Biochemist: The target is a GTA-gp10 family protein from Rhizobiaceae, possibly just one domain of it. Its surface mixes oily side chains with charges of both signs. How can a small helical binder cover the former without stranding the latter away from water? Here are the sequences, each numbered from its first residue.

Target: MSNSVRGIVTREINGERYEFRLAANEWCELEAEFGQTTGEILQQFSAEGEAGKFNMSRVRSLFRAALLRGQPSVTSQEAGDLISEIGIPAAGALIVDVVKASMPQQEDGGAGKPKAAGTKAPRR

Starting 63-residue minibinder: SEKKLFEEFKKKLIENAGSIKKLNEITDEYEEKFKKIVSDEELLKIKLLGVYSQAYELMLKNQ

A model of the two together, with the target as the first chain:
Amino acid sequence: MSNSVRGIVTREINGERYEFRLAANEWCELEAEFGQTTGEILQQFSAEGEAGKFNMSRVRSLFRAALLRGQPSVTSQEAGDLISEIGIPAAGALIVDVVKASMPQQEDGGAGKPKAAGTKAPRR
Amino acid sequence: SEKKLFEEFKKKLIENAGSIKKLNEITDEYEEKFKKIVSDEELLKIKLLGVYSQAYELMLKNQ
Repeated sequence: MSNSVRGIVTREINGERYEFRLAANEWCELEAEFGQTTGEILQQFSAEGEAGKFNMSRVRSLFRAALLRGQPSVTSQEAGDLISEIGIPAAGALIVDVVKASMPQQEDGGAGKPKAAGTKAPRR
Repeated sequence: SEKKLFEEFKKKLIENAGSIKKLNEITDEYEEKFKKIVSDEELLKIKLLGVYSQAYELMLKNQ
């Protein structure tokens, strides 16, 4: 049973089950790889996909990054092979699903109520 | 029509700029509506517009 509401998206490809997730560590690696912030990466991915002109290197990197938490040994070549199995449009849609699941800006449970953290004055 | 529904979607994204949570909810709502009437490849374009709007908000909020 998959639990995509917790930031994990599960898909079966060729009879094998894969878990996809993009959390902070994965975004940090992607930012370093692309030299862009997360927002910039997502805007470029979205614009390229809408134009029908996905950048294959970018799609493969996003796809692999999403696979790493559940499949820590996955290589770029293996990620590319999976993309070939399902097709680029399906890979793009899956990346979107994972991104949406990973964007929590979370007010779900309402548990926290925005508390005034008043907090930890950061400082030096 | 698809065209009308798409214009409604865009309008709602614009009206709710500033809230990633609301943008996500709107995208989910309209994905379900479009899913019934467009191909999977066209649905991908709907999904991408939703993500683009959320990414734009992240950039404006400096994250």

Structural biologist: We can compare mutations round by round, always against the parent, the best binder so far. All structures and outcomes here are computed, so a model's assessment of the interface, rather than an experiment, settles each comparison. At the outset, the model cannot place the binder with confidence.

Biochemist: What happens with Lys21Gln in the binder's second helix and Tyr56Phe in its third?

Structural biologist: Neither old residue has a known partner. The pair is predicted to impair binding. It removes a charge and a hydroxyl, but the placement stays uncertain, so no contact explains the result.

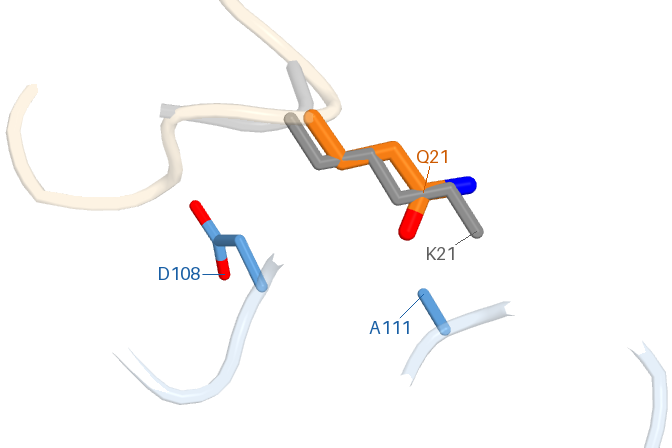
Lys21Gln near target Asp108 and Ala111, with the old binder laid onto the new pose; close-ups show old side chains gray, new ones orange and target residues blue. In every panel, a dashed line is a polar contact in that particular model; the text counts only contacts that most of the models share.

Biochemist: And Lys21Pro with Lys45Glu, a charge reversal in the third helix?

Structural biologist: Both lysines lack reliable contacts. This variant comes out behind in the prediction and remains unplaced. Proline can disrupt a helix, though its effect cannot be separated from the reversal.

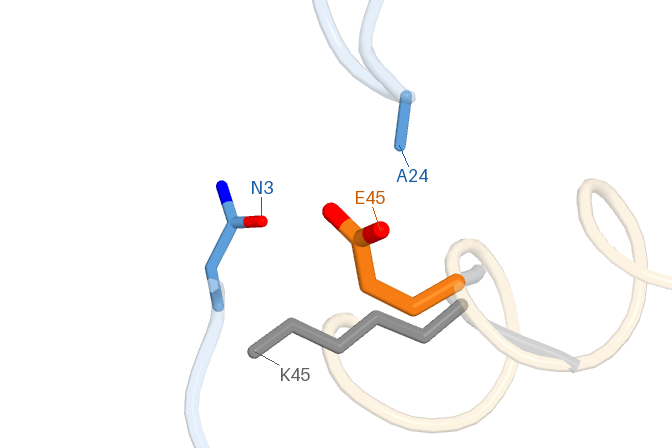
Lys45Glu near target Asn3 and Ala24, with the old binder laid onto the new pose.

Biochemist: What about Lys47Arg alone?

Structural biologist: Lys47, also in the third helix, has no established partner. The mutation is computed to be unfavorable. It preserves the charge, and without a dependable pose the reason is unclear.

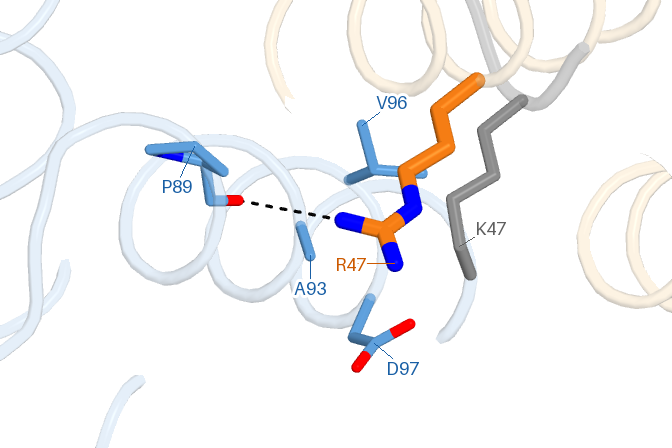
Lys47Arg beside target Pro89, Ala93, Val96 and Asp97.

Biochemist: Suppose we pair Lys21His with Leu48Gln.

Structural biologist: The contacts of both old residues are undefined. By the model, this binder is less likely to bind. It trades a hydrophobic side chain on the third helix for a polar one, but no trustworthy pose shows whether that matters.

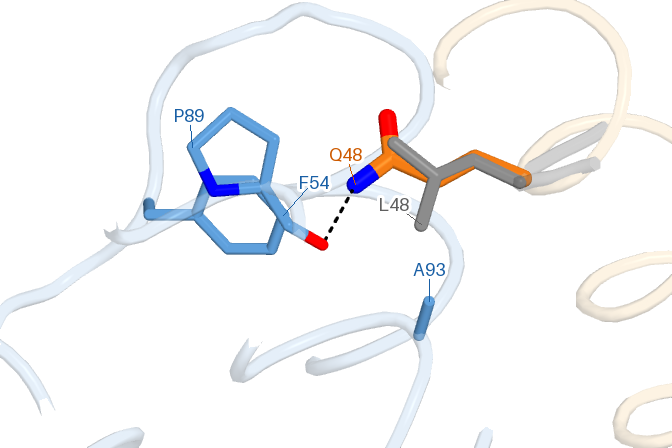
Leu48Gln near target Phe54, Pro89 and Ala93, with the old binder laid onto the new pose.

Biochemist: How does Lys47Arg fare alongside Gln63Asn?

Structural biologist: Gln63 ends the chain and, like Lys47, has no assignable contact. The modelled interface deteriorates. Both mutations are conservative, and the binder still finds no definite position.

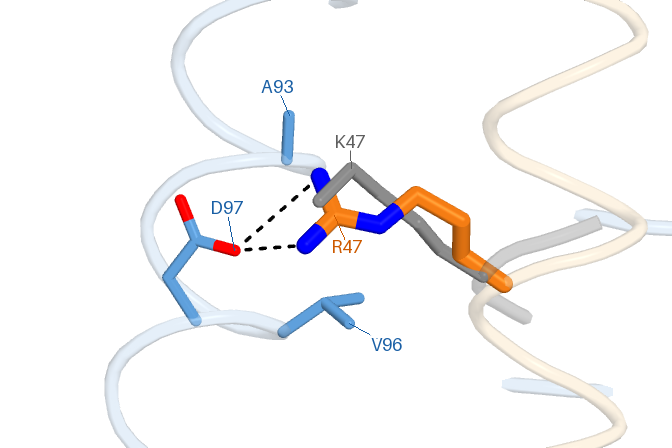
Lys47Arg beside target Ala93, Val96 and Asp97.

Biochemist: And Asn24Tyr with Glu31Ile, both in the second helix?

Structural biologist: These polar residues have no identifiable partners either. The prediction puts the variant behind. The added hydrophobic surface yields no settled pose, and the starting design remains the parent.

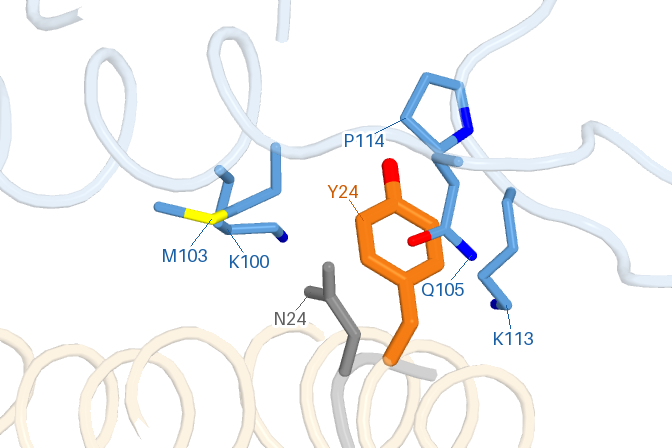
Asn24Tyr with target Lys100, Met103, Gln105, Lys113 and Pro114.

Biochemist: What does Lys21Arg do together with Ala55Gly?

Structural biologist: Neither Lys21 nor Ala55, in the third helix, has a defined contact. The pair is predicted to improve binding and becomes the parent. A credible pose now appears, with Arg21 against target Glu107 and Gly55 just grazing target Gly39 and Leu42. Arginine may suit that acidic loop, and losing a methyl may let the helices approach, but neither mutation is isolated.

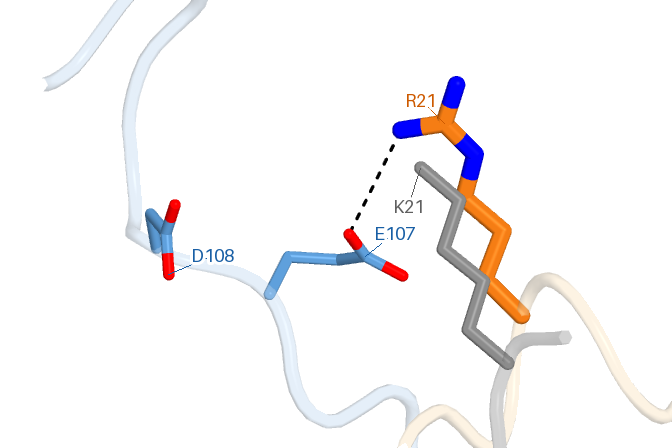
Lys21Arg beside target Glu107 and Asp108.

Biochemist: From that parent, what about Glu31Tyr?

Structural biologist: Binder Glu31 forms a salt bridge with target Lys100, while sitting near the like charge of target Asp97. The mutation is computed to be strongly unfavorable, and the pose becomes unreliable. Tyrosine is bulky and neutral, so the salt bridge probably matters more than any relief from repulsion.

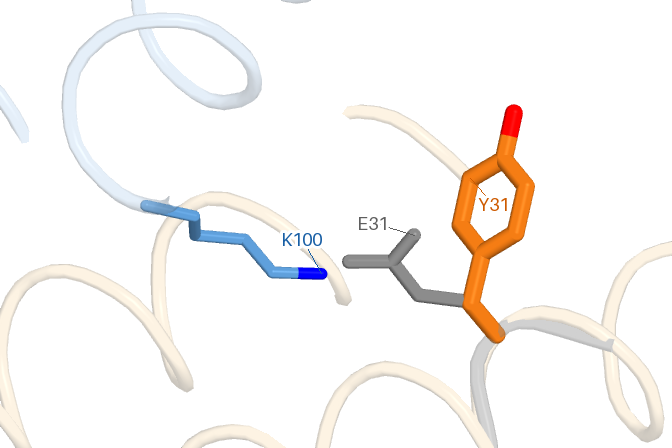
Glu31Tyr beside target Lys100, with the variant laid onto the parent's pose.

Biochemist: And Leu58Ile with Gln63Tyr?

Structural biologist: Leu58, in the third helix, rests on target Met103, while Gln63 makes no lasting contact. This combination is predicted to impair binding, with no secure placement. Isoleucine branches closer to the backbone and may fit poorly, although the tyrosine could also be responsible.

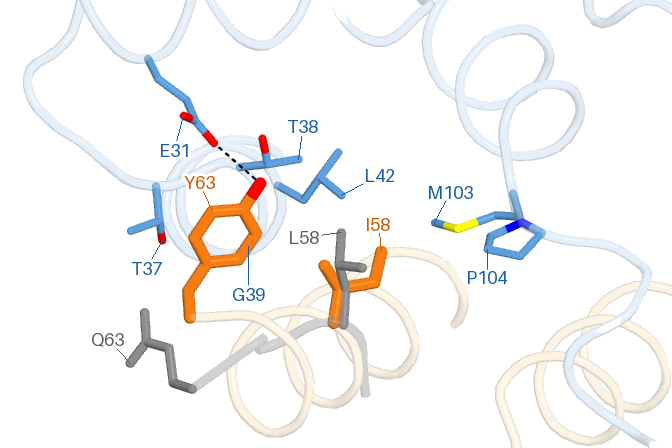
Leu58Ile and Gln63Tyr, with target residues including Thr38, Gly39, Leu42 and Met103.

Biochemist: What if Lys47Arg is combined with Glu57Tyr?

Structural biologist: Lys47 now lies on target Ala93 and Val96 and forms a salt bridge with Asp97. Glu57, further along the helix, has no stable partner. The modelled interface improves greatly, and both mutations carry forward.

Arg47 keeps the Val96 contact and the salt bridge, and Tyr57 packs against target Glu107. Binder Ile20, Leu48 and Gln54 gain contacts with target Pro104, Val96 and Met103, respectively, while binder Glu31 no longer crowds Asp97. Replacing an acid with a ring near an acidic loop plausibly helps. Lys47Arg came out behind in the starting design, but its share in this new background is unknown.

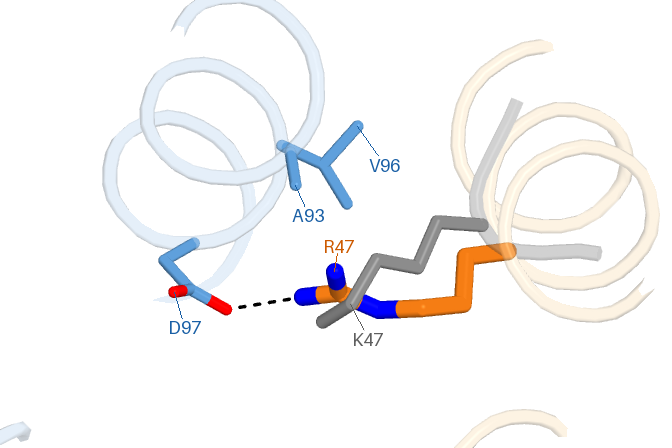
Lys47Arg with target Ala93, Val96 and Asp97.

Biochemist: How about larger rings, with Ile20Trp and Met59Tyr?

Structural biologist: Ile20, in the second helix, touches target Met103, Pro104 and Glu107. Met59, in the third, covers target Gly39, Glu40 and Gln43. The variant is less likely to bind, by the model. Trp20 meets target Val99 and Met103 and hydrogen-bonds to the latter's backbone, but Tyr59 has no consistent contact. The new interactions apparently fail to repay the lost ones.

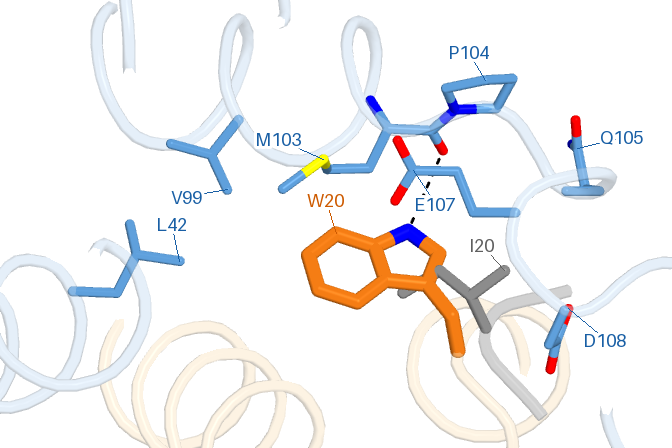
Ile20Trp with target residues including Val99, Met103, Pro104 and Glu107.

Biochemist: What about Leu58Ser by itself?

Structural biologist: In this parent, Leu58 contacts target Gly39 and Met103. The mutant comes out far behind in the prediction and loses its defined pose. Serine is probably too small and polar to fill that space. Together with the isoleucine variant, this suggests that leucine's size and shape both matter.

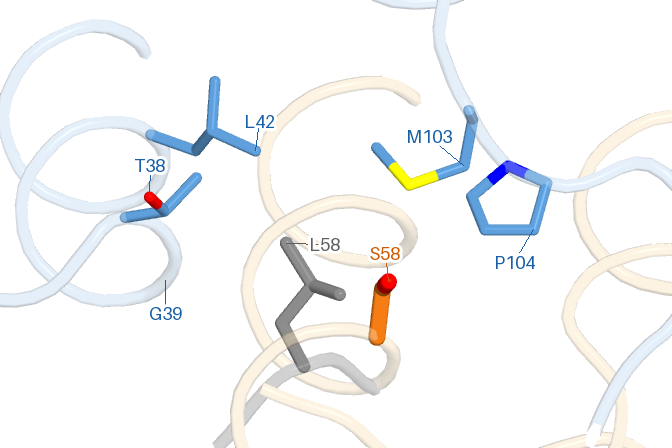
Leu58Ser near target Thr38, Gly39 and Met103, with the variant laid onto the parent's pose.

Biochemist: And Glu31Leu with Leu48Lys?

Structural biologist: Binder Glu31 pairs with target Lys100. Leu48 nestles among target Phe45, Ser46, Gly49, Phe54 and Val96, with a backbone hydrogen bond to Ser46. The modelled interface deteriorates sharply, leaving the placement uncertain. Either removing the salt bridge or putting a charge in a largely hydrophobic hollow could account for it.

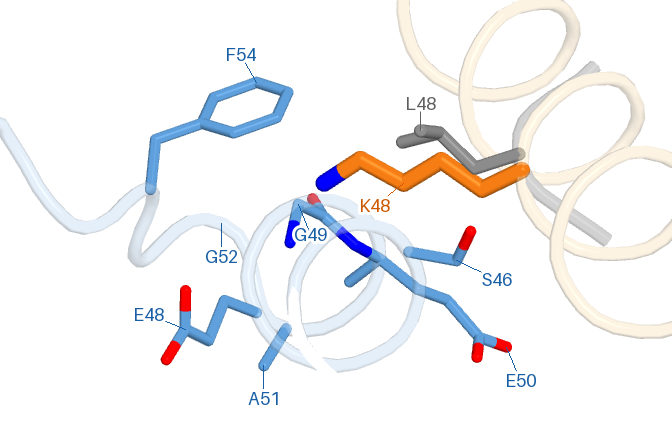
Leu48Lys near target Ser46, Gly49 and Phe54, with the variant laid onto the parent's pose.

Biochemist: What follows from Lys45Gln and Tyr52Ile?

Structural biologist: On the binder's third helix, Lys45 leans against target Glu50. Tyr52 lies over target Gln43 and Ser46, with a backbone hydrogen bond to Ser46. The pair is predicted to impair binding severely, and no convincing pose remains. The cause may be the missing charge beside Glu50, the loss of the broad ring, or both.

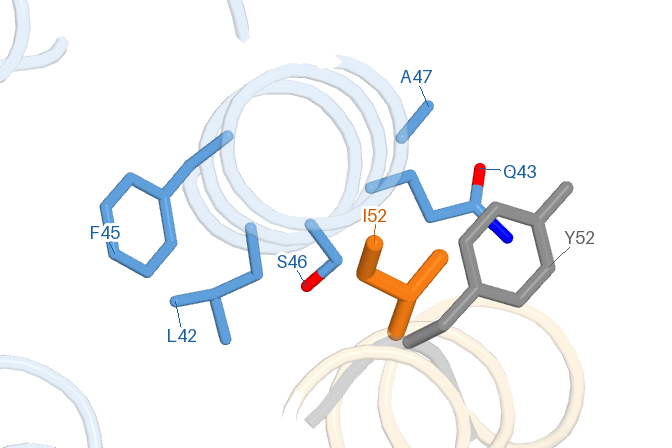
Tyr52Ile near target Gln43 and Ser46, with the variant laid onto the parent's pose.

Biochemist: And Leu44Glu with Arg47Asn?

Structural biologist: Leu44, on the same helix, meets target Phe54, Pro89 and Ala93. Arg47 contacts target Val96 and Asp97. These mutations are computed to be very unfavorable, and the model cannot position the variant reliably. Glutamate would be costly to bury in that nonpolar patch, and asparagine cannot form the salt bridge, so either could contribute.

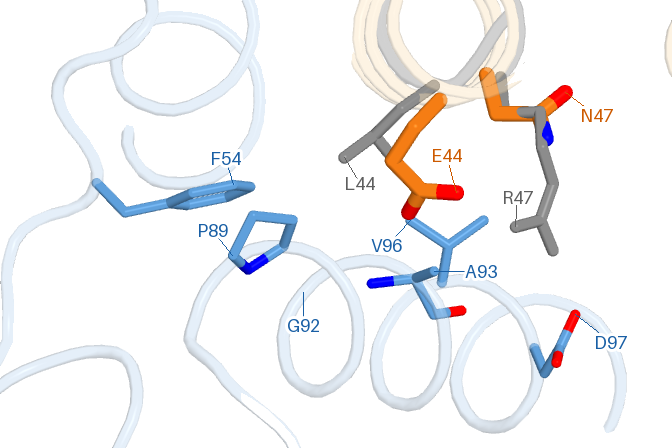
Leu44Glu and Arg47Asn near target Phe54, Pro89, Ala93, Val96 and Asp97, with the variant laid onto the parent's pose.

Biochemist: What about Leu48Lys paired with Tyr52Ile?

Structural biologist: Leu48 fills the hollow by target Phe45, Phe54 and Val96, while Tyr52 covers target Gln43 and Ser46. This binder is much less likely to bind, by the model, and has no firm pose. Disturbing adjacent helical turns probably undermines the packing, though neither mutation appears alone. The parent is unchanged.

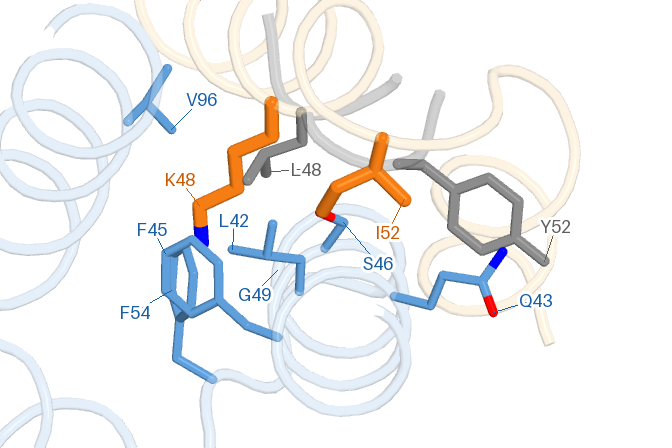
Leu48Lys and Tyr52Ile near target Gln43, Phe45, Ser46, Phe54 and Val96, with the variant laid onto the parent's pose.

Biochemist: How does Gln54Ile fare?

Structural biologist: Binder Gln54, in the third helix, touches target Met103. The mutant comes out ahead in the prediction and becomes the parent. Ile54 keeps that contact, and a hydrocarbon probably suits methionine better than an amide does. The pose also shifts, which may contribute: binder Arg21 gains a salt bridge with target Asp108, binder Thr27 reaches target Lys100, and binder Tyr52 hydrogen-bonds to target Gln43.

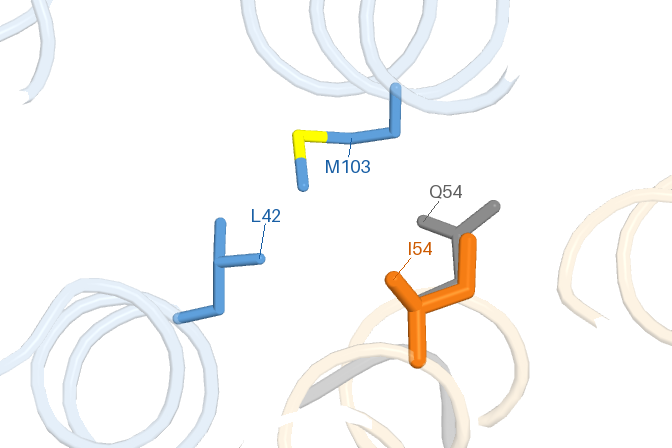
Gln54Ile beside target Leu42 and Met103, with the old binder laid onto the new pose.

Biochemist: And Thr27Met with Ile54Leu?

Structural biologist: Thr27, in the second helix, rests against target Lys100, and Ile54 against target Met103. The pair is predicted to improve binding and is retained. Both new residues keep those partners. Methionine may cover lysine's hydrocarbon stem better, and both replacements favor helices more than their predecessors.

Binder Ile20 adds a contact with target Gln106, and binder Asn24 hydrogen-bonds to the backbone of target Pro104. Against that, Arg47 approaches the like charge of target Lys100, Arg21 loses its salt bridge, and Tyr52 loses its hydrogen bond to target Gln43 and its packing against Ser46. The net gain cannot be assigned to either mutation.

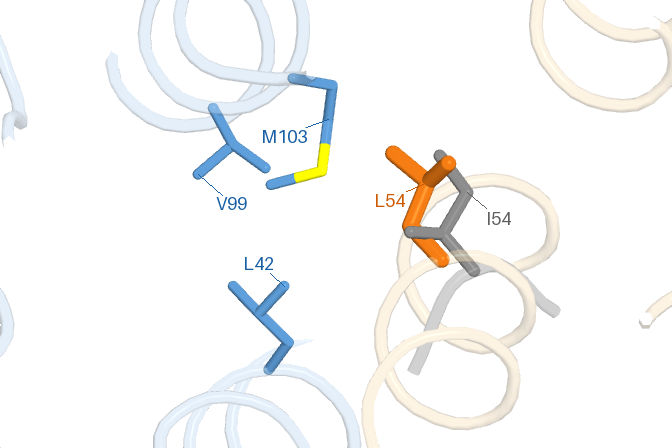
Ile54Leu beside target Leu42, Val99 and Met103.

Biochemist: Which design is best overall?

Structural biologist: That last one. It has a confidently modelled interface and comes out far ahead of the start in the prediction, carrying Lys21Arg, Thr27Met, Lys47Arg, Gln54Leu, Ala55Gly and Glu57Tyr.

Final binder: SEKKLFEEFKKKLIENAGSIRKLNEIMDEYEEKFKKIVSDEELLKIRLLGVYSLGYYLMLKNQ

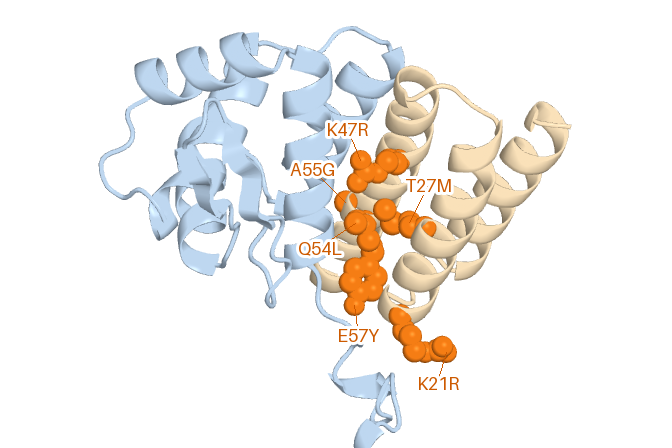
The final complex, with the target pale blue, the binder pale orange and side chains that differ from the start as orange spheres.

Biochemist: So what does this target want from a binder?

Structural biologist: The predictions favor a largely hydrophobic helical face. Binder Leu44, Leu48 and Val51 cover the patch around target Leu42, Phe45, Phe54, Ala93 and Val96. An aliphatic residue at binder position 54 suits target Met103, while binder Tyr52, Leu58 and Met59 line the target helix running from Thr38 to Ser46.

Around that face, they favor complementary charges: binder Asp28 and Glu31 for target Lys100, Arg47 for target Asp97, and Lys45 near target Glu50. Binder Met27 adds packing against Lys100, and Ile20, Asn24 and Tyr57 engage the target's loop from Met103 to Glu107.

The clearest things to avoid are a small polar residue at binder position 58 and a neutral ring in place of the acid at 31. Paired mutations also argue, less decisively, against charges at 44 or 48, removing the charges at 45 or 47, losing the ring at 52, and bulky aromatics at 20 and 59.